Variants of a minibinder against a Pseudonocardiaceae peptidoglycan hydrolase-like protein

Target sequence: MGKFKSRWFVSAVSMAMLGAGLATLTAAPANAAVSCTHAITISSDPSGSYAIVPGVSNGVSWAPGECHLSEGSSGAGVKAMQRGLNSCYGAGLTADGQFGPKTRSALIAVQKRIGVSADGIFGPNTRGTMRWMAYTNDTLLGCRYFKYA

Starting binder sequence: EEEREMSKVTVKADGEPAEIELPTAIAKLLEILEGTTPDLSKQGFLLLKNKKNGEIVLAVDVAVLRKMSAETFRNLLRGVARHHDVKLKEQ

Modelled complex:
Amino acid sequence: MGKFKSRWFVSAVSMAMLGAGLATLTAAPANAAVSCTHAITISSDPSGSYAIVPGVSNGVSWAPGECHLSEGSSGAGVKAMQRGLNSCYGAGLTADGQFGPKTRSALIAVQKRIGVSADGIFGPNTRGTMRWMAYTNDTLLGCRYFKYA
Amino acid sequence: EEEREMSKVTVKADGEPAEIELPTAIAKLLEILEGTTPDLSKQGFLLLKNKKNGEIVLAVDVAVLRKMSAETFRNLLRGVARHHDVKLKEQ
């Protein structure tokens, strides 16, 4: 039954090759995803209405940039996310800028509602599919989709 | 008003100088948000960036911005200053 074990070996992802190689290629350098460390004001309406969304500070060619937030994250981006979850989805979070278990659970619930991957990771697809509270001169206008959010 | 004077504004587009046209009153207001510099994104957004750290504090669609009154844009900049660590230059 060497053929069976040979196929099993190959199917077991060529263990000699893959224990280091493929995991290294897919995990370490590329998946240090940039954190949404900042909140970015976006306006795409002539009335000057704007939303504040999680974004990245590294000056990418489009805003609010490609970045992610997950349990353990902290800062202005987390706070902006928590406010969005509260304002438009009724999450009832303390918007303290601390991505804890309550924030993760609320995010998963919203991801399910809006039909994106409910993985508890806030990324560009979740941000772009959510509604965000629209402001004008500190007046709340209601929850809207923002183009390129 | 309806007959708004336009001004050329130098921005960076992918690190290269570029010019866009904005109503003169809007162009002047770009200077009141202290310590920022304007960039243009590939999607046609004006990006105001903090000069110290490159942080994007505002992204606004240029076509939309051209339709704003100066008062509307000033109010938008007040919102930016309230929500970011940048200051509005008062006269």

The target was a peptidoglycan hydrolase-like protein with a peptidoglycan-binding domain, from Pseudonocardiaceae, and the sequence given may be only one domain of it. The binder was a minibinder of 91 residues. All structures and binding outcomes here were predicted in silico, and none was measured.

The site centered on the target strand from His38 to Ile42 and the loop after it, from Ser43 to Gly48. In the starting design, the binder's fifth strand paired with this stretch through backbone hydrogen bonds, while its second helix lay against the loop. Its third helix covered target Thr41, Tyr50 and Ile52 and reached Asn137 and Asp138. Target Trp62 and Tyr148 bordered the site. Each candidate carried one binder mutation and was compared with the reference, meaning the best design up to that point.

Ser41Pro, in the binder's third strand, was predicted to be deleterious. The serine had only grazed target Ser61 and Trp62, yet the proline candidate could not be placed on the target with confidence. Proline lacks a backbone NH and restricts the chain's geometry, so it may have disturbed the strand or the neighboring backbone hydrogen bond between binder Lys42 and target Ser61.

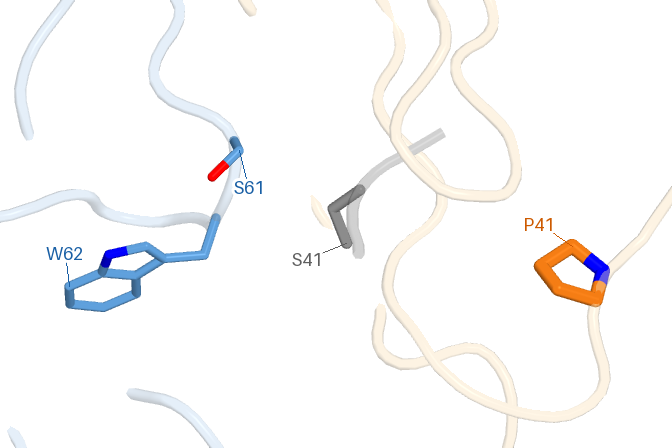
Ser41Pro overlaid on the reference pose near target Ser61 and Trp62, with the old side chain in gray, the new one in orange and target residues in blue. Each close-up shows one of several predicted models, with close polar atoms joined by dashes; only those that persist from model to model count as bonds in the text.

Met68Glu, in the loop after the binder's second helix, was also predicted to be deleterious. Methionine had rested against target Pro46, and no reliable complex emerged with glutamate. A proline ring offers a nonpolar surface, which would do little to repay a carboxylate for the water it sheds.

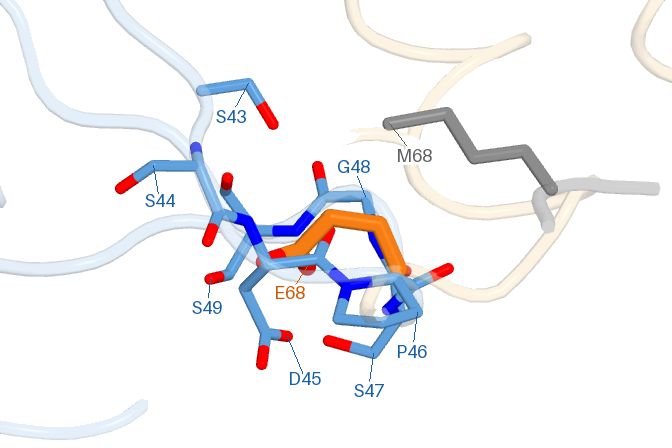
Met68Glu overlaid on the reference pose beside the target segment from Ser43 to Ser49.

In the binder's third helix, Val80Asn was predicted to be deleterious. Valine had sat against target Thr41, whereas the asparagine candidate had no dependable binding mode. Asparagine is close to valine in size but polar, and was probably a poor partner for the threonine's methyl group.

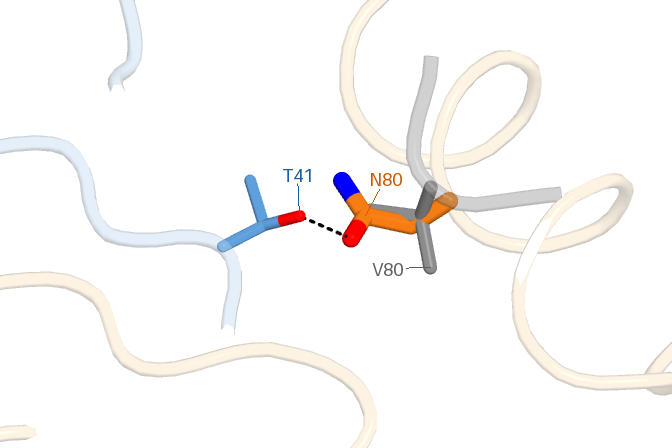
Val80Asn beside target Thr41.

The prediction for Val80Leu, at the same position, was deleterious too. Leucine kept the side chain nonpolar, but its contact with target Thr41 could not be assessed because the placement was uncertain. Together, the two substitutions suggested that valine's compact, beta-branched shape mattered along with its hydrophobicity.

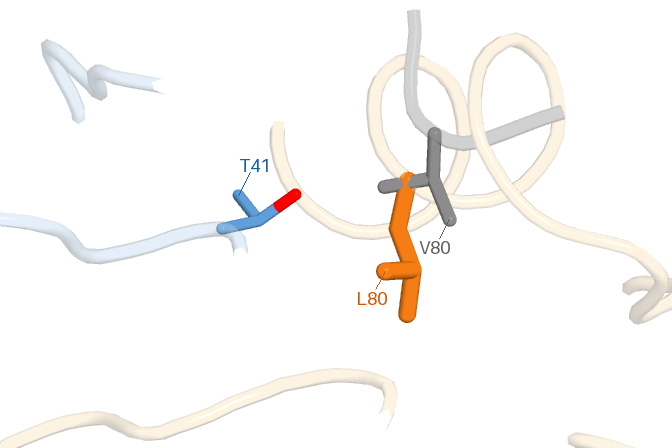
Val80Leu beside target Thr41.

Ala59Trp, in the binder's fifth strand, was predicted to be neutral. The backbone hydrogen bonds to target Thr41 and Ser43 survived. The tryptophan also leaned on target Ile42, Trp62, Ala63 and Tyr148 and hydrogen-bonded to the Ala63 backbone. There was evidently room for a large side chain, though the contacts did not explain why filling it brought no gain. The mutation was not kept.

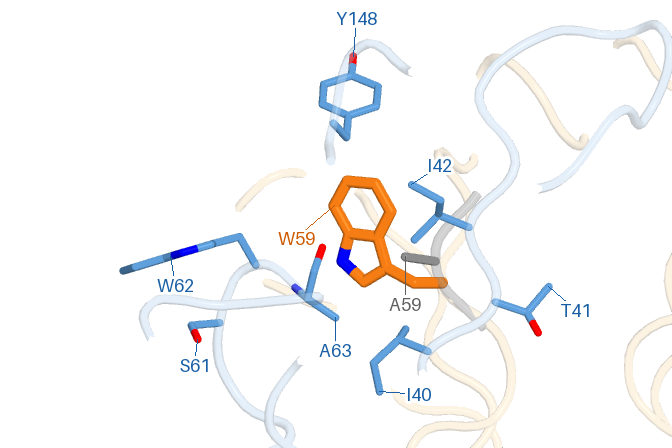
Ala59Trp among target Thr41, Ile42, Trp62, Ala63 and Tyr148.

Gly79Ile, in the binder's third helix, was predicted to have a deleterious effect. Glycine had made only marginal contact with target Tyr50, and with isoleucine the complex was poorly defined. The helix may pass too close to the target here to accommodate a bulky, branched side chain.

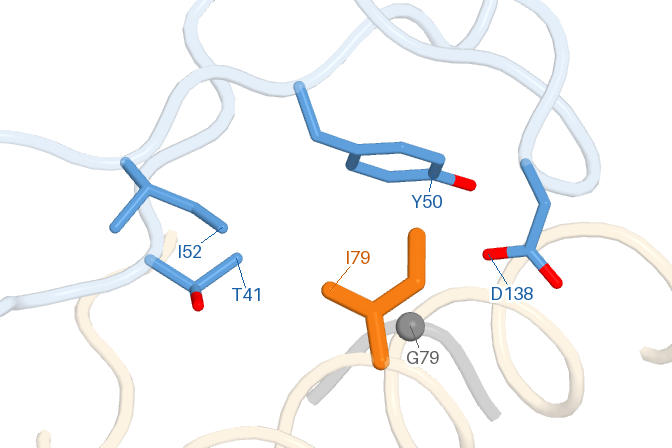
Gly79Ile with target Thr41, Tyr50, Ile52 and Asp138.

Back in the loop after the binder's second helix, Met68Trp was predicted to be deleterious. No trustworthy arrangement replaced the one in which methionine met target Pro46. Since both a charged residue and a large aromatic one fared worse, the position seemed to favor a slender, flexible, nonpolar chain.

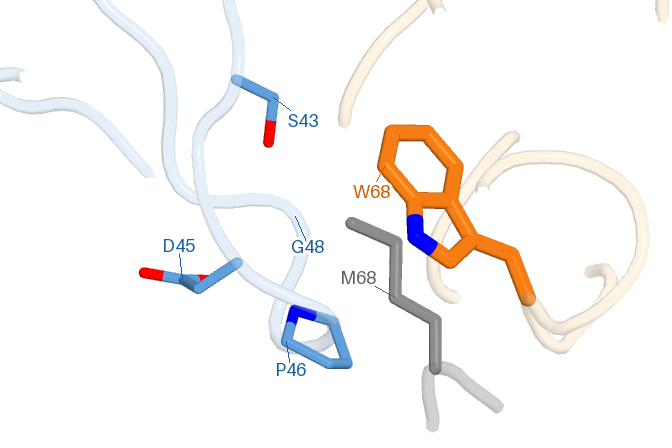
Met68Trp near target Ser43, Asp45, Pro46 and Gly48.

Leu58Val shortened a side chain on the binder's fifth strand and was predicted to be deleterious. Leucine had touched target Thr41, and the valine candidate could not be positioned reliably. Valine generally suits strands, so lost reach toward the threonine, or looser packing within the binder, was a likelier cause than backbone preference.

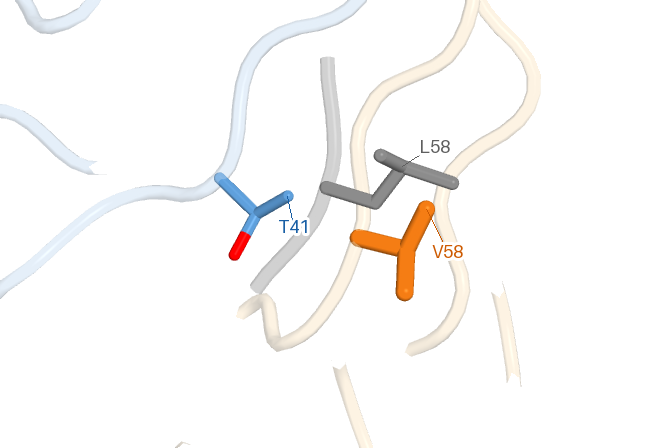
Leu58Val next to target Thr41.

For Asn75Tyr, in the binder's third helix, the prediction was neutral. Both side chains lay against target Asn137, and the aromatic ring found no additional partner. The position appeared to tolerate extra bulk without profiting from it, and asparagine was retained.

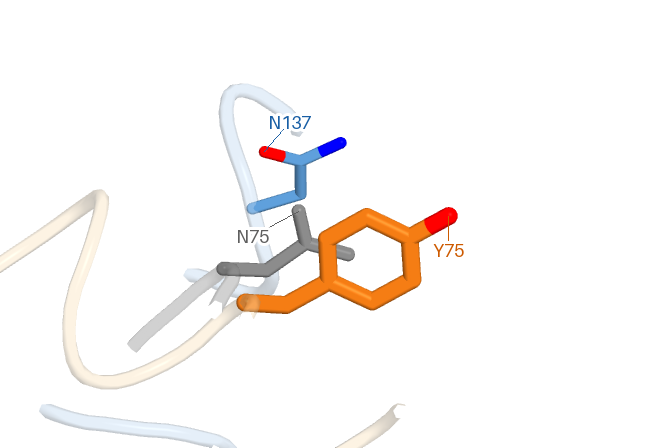
Asn75Tyr next to target Asn137.

One residue along the helix, Leu76Asp was predicted to be deleterious. Leucine had spanned target Ser43 and Tyr50, while aspartate left the binding mode unresolved. The mutation probably removed nonpolar cover from the tyrosine ring and put a charge in a sheltered spot. Aspartate is also a much poorer helix former.

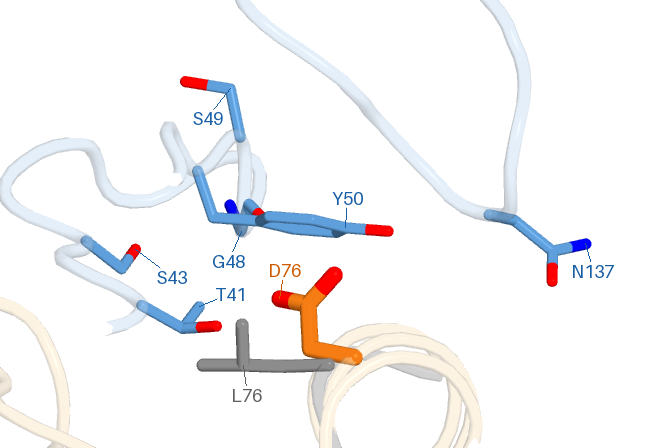
Leu76Asp overlaid on the reference pose near target Thr41, Ser43, Tyr50 and Asn137.

His83Leu, at the end of the binder's third helix, was predicted to be deleterious. Histidine had nestled against target Tyr50 and Ile52, and the leucine candidate gave no convincing complex. Although those neighbors might seem to suit leucine, the result suggested a need for histidine's flat ring or its polar nitrogens.

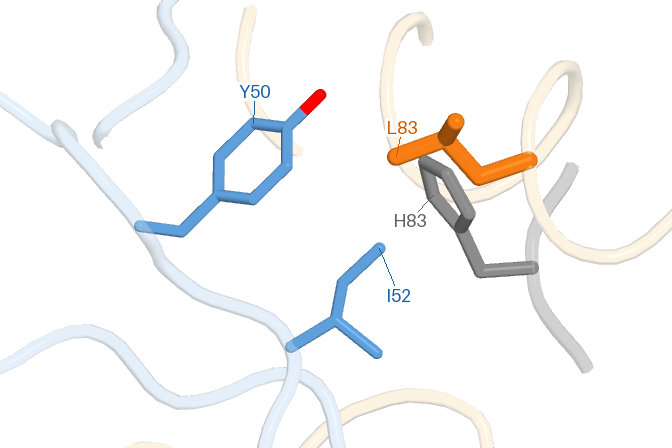
His83Leu facing target Tyr50 and Ile52.

In the binder's second helix, Val64Arg was predicted to be deleterious. Valine had fitted against target Ser44, Asp45 and Pro46. Arginine could in principle pair with the aspartate, but no well-defined placement supported such a salt bridge. Its long, charged chain may have been too large for this close approach to the loop.

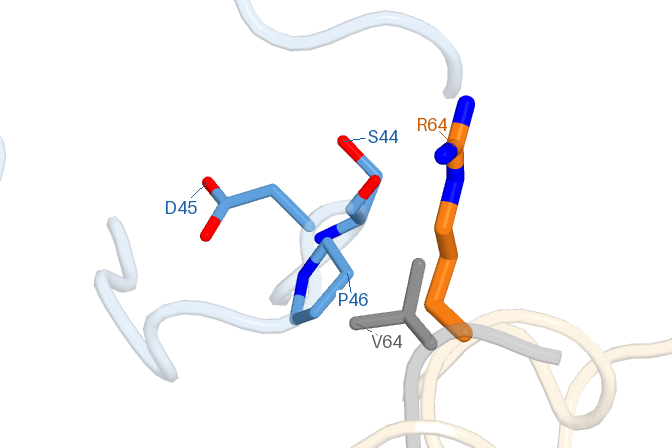
Val64Arg alongside target Ser44, Asp45 and Pro46.

Ile56Thr, in the loop before the binder's fifth strand, was predicted to be beneficial. Threonine preserved isoleucine's contact with target Ile40, and the residue gained a hydrogen bond from its backbone to target Ser57. A smaller, more polar side chain that was still beta-branched may have let the two loops settle closer together. This candidate replaced the starting design as the reference.

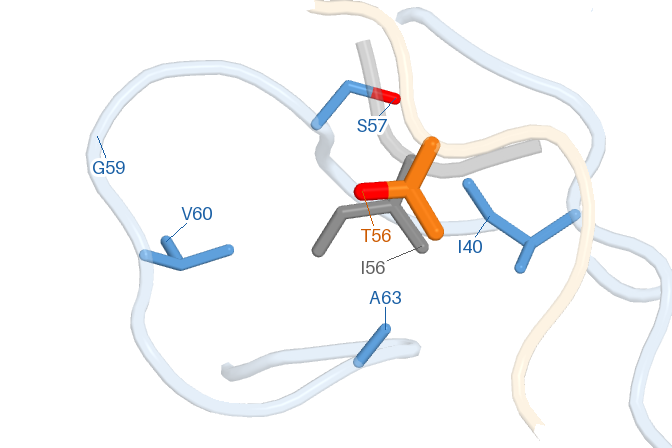
Ile56Thr with target Ile40, Ser57, Gly59, Val60 and Ala63.

His83Leu was tried again, now alongside Thr56, and was predicted to be strongly deleterious. In this reference the binder's histidine hydrogen-bonded to target Tyr50 as well as contacting Tyr50 and Ile52. Leucine again left the complex uncertain. Its side chain cannot make that bond, which could help account for the large penalty, and histidine stayed.

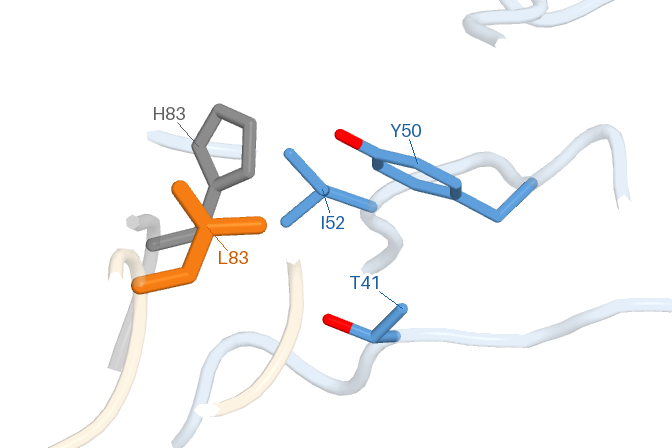
His83Leu near target Thr41, Tyr50 and Ile52.

Asp61Pro, in the binder's fifth strand, was predicted to be strongly beneficial. Aspartate had scarcely reached target Ser43 and Tyr148, whereas proline sat against Tyr148. Proline rings pair well with aromatic faces, and the mutation may also have stiffened the backbone just before the second helix while removing a charge that did little at the interface. It was carried forward with Thr56.

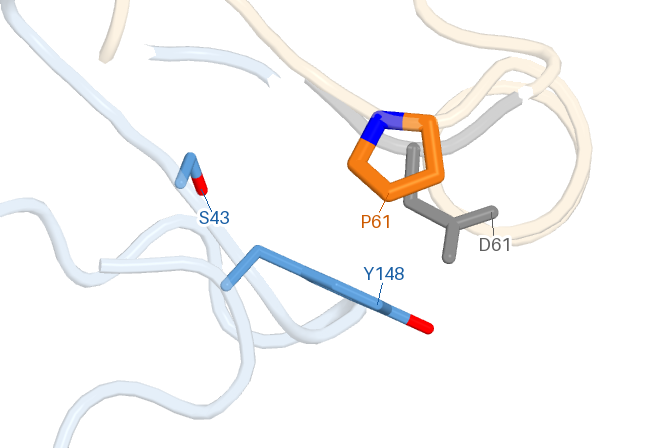
Asp61Pro with target Ser43 and Tyr148.

On the same strand, Ala59Gln was predicted to be strongly beneficial and joined the reference. The backbone pairing with target Thr41 and Ser43 held. In place of alanine's contact with target Ala63, glutamine lay against target Val60 and hydrogen-bonded to its backbone. Nearby, binder Leu47 came to touch target Asn58, binder Lys49 hydrogen-bonded to that same residue, and binder Thr56 formed a backbone-to-backbone bond with target Ser57. Binder Glu55 lost its contact with Ser57.

Glutamine's flexible arm and terminal amide may have secured this target loop in a way that neither alanine nor tryptophan could. Tryptophan had been tested before Thr56 and Pro61 were present, however, so that comparison was indirect.

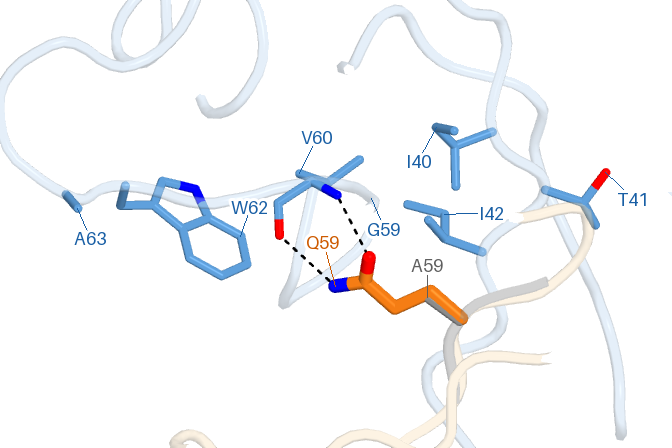
Ala59Gln among target Thr41, Ile42, Gly59, Val60, Trp62 and Ala63.

Val64Ser, in the binder's second helix, was predicted to be deleterious and was not kept. Serine still touched target Asp45 and Pro46 but no longer reached Ser44. Farther away, binder Leu47 moved from target Asn58 to Pro64, and binder Lys49 lost its bond to Asn58. Binder Thr56 still bonded to target Ser57, though no longer backbone to backbone, and binder Val57 gained a backbone pairing with target Thr41. Taken with the arginine result, this suggested that the position needed a compact nonpolar side chain to seat the helix.

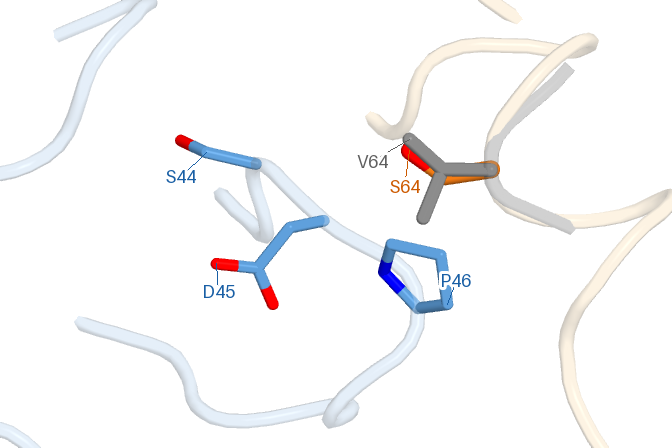
Val64Ser alongside target Ser44, Asp45 and Pro46.

The best design overall combined Ile56Thr, Asp61Pro and Ala59Gln. Its predicted binding ranked far above that of the starting design, and its interface was modelled with confidence.

Final binder sequence: EEEREMSKVTVKADGEPAEIELPTAIAKLLEILEGTTPDLSKQGFLLLKNKKNGETVLQVPVAVLRKMSAETFRNLLRGVARHHDVKLKEQ

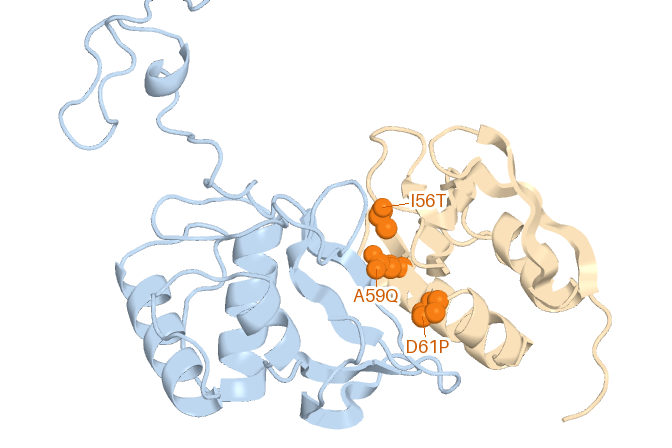
The whole final complex, with the target in pale blue, the binder in pale orange and the side chains changed by Ile56Thr, Ala59Gln and Asp61Pro as orange spheres.

For this target, the predictions favored a binder strand paired with the backbone of Thr41 and Ser43, with side chains on and near that strand engaging the surrounding loops. Binder position 59 did best with a glutamine amide reaching the backbone of target Val60, position 56 with a small polar threonine beside target Ile40 and Ser57, and position 61 with a proline against target Tyr148.

Around that strand, the predictions favored closely fitted nonpolar binder residues: Leu58 and Val80 on target Thr41, Val64 and Met68 on the Pro46 loop, and Leu76 on Ser43 and Tyr50. They also preferred a hydrogen-bonding histidine at binder position 83 and glycine over isoleucine at 79, while position 75 accepted either asparagine or tyrosine. The salt bridge from binder Arg82 to target Asp138 and the hydrogen bond from binder His84 to target Thr41 were present in both the starting and final designs but went untested. The changes to avoid, by these predictions, were charge or polarity at binder positions 64, 68, 76 and 80, nonpolar replacements of a different size or shape at 58, 68 and 80, leucine at 83, and proline at 41.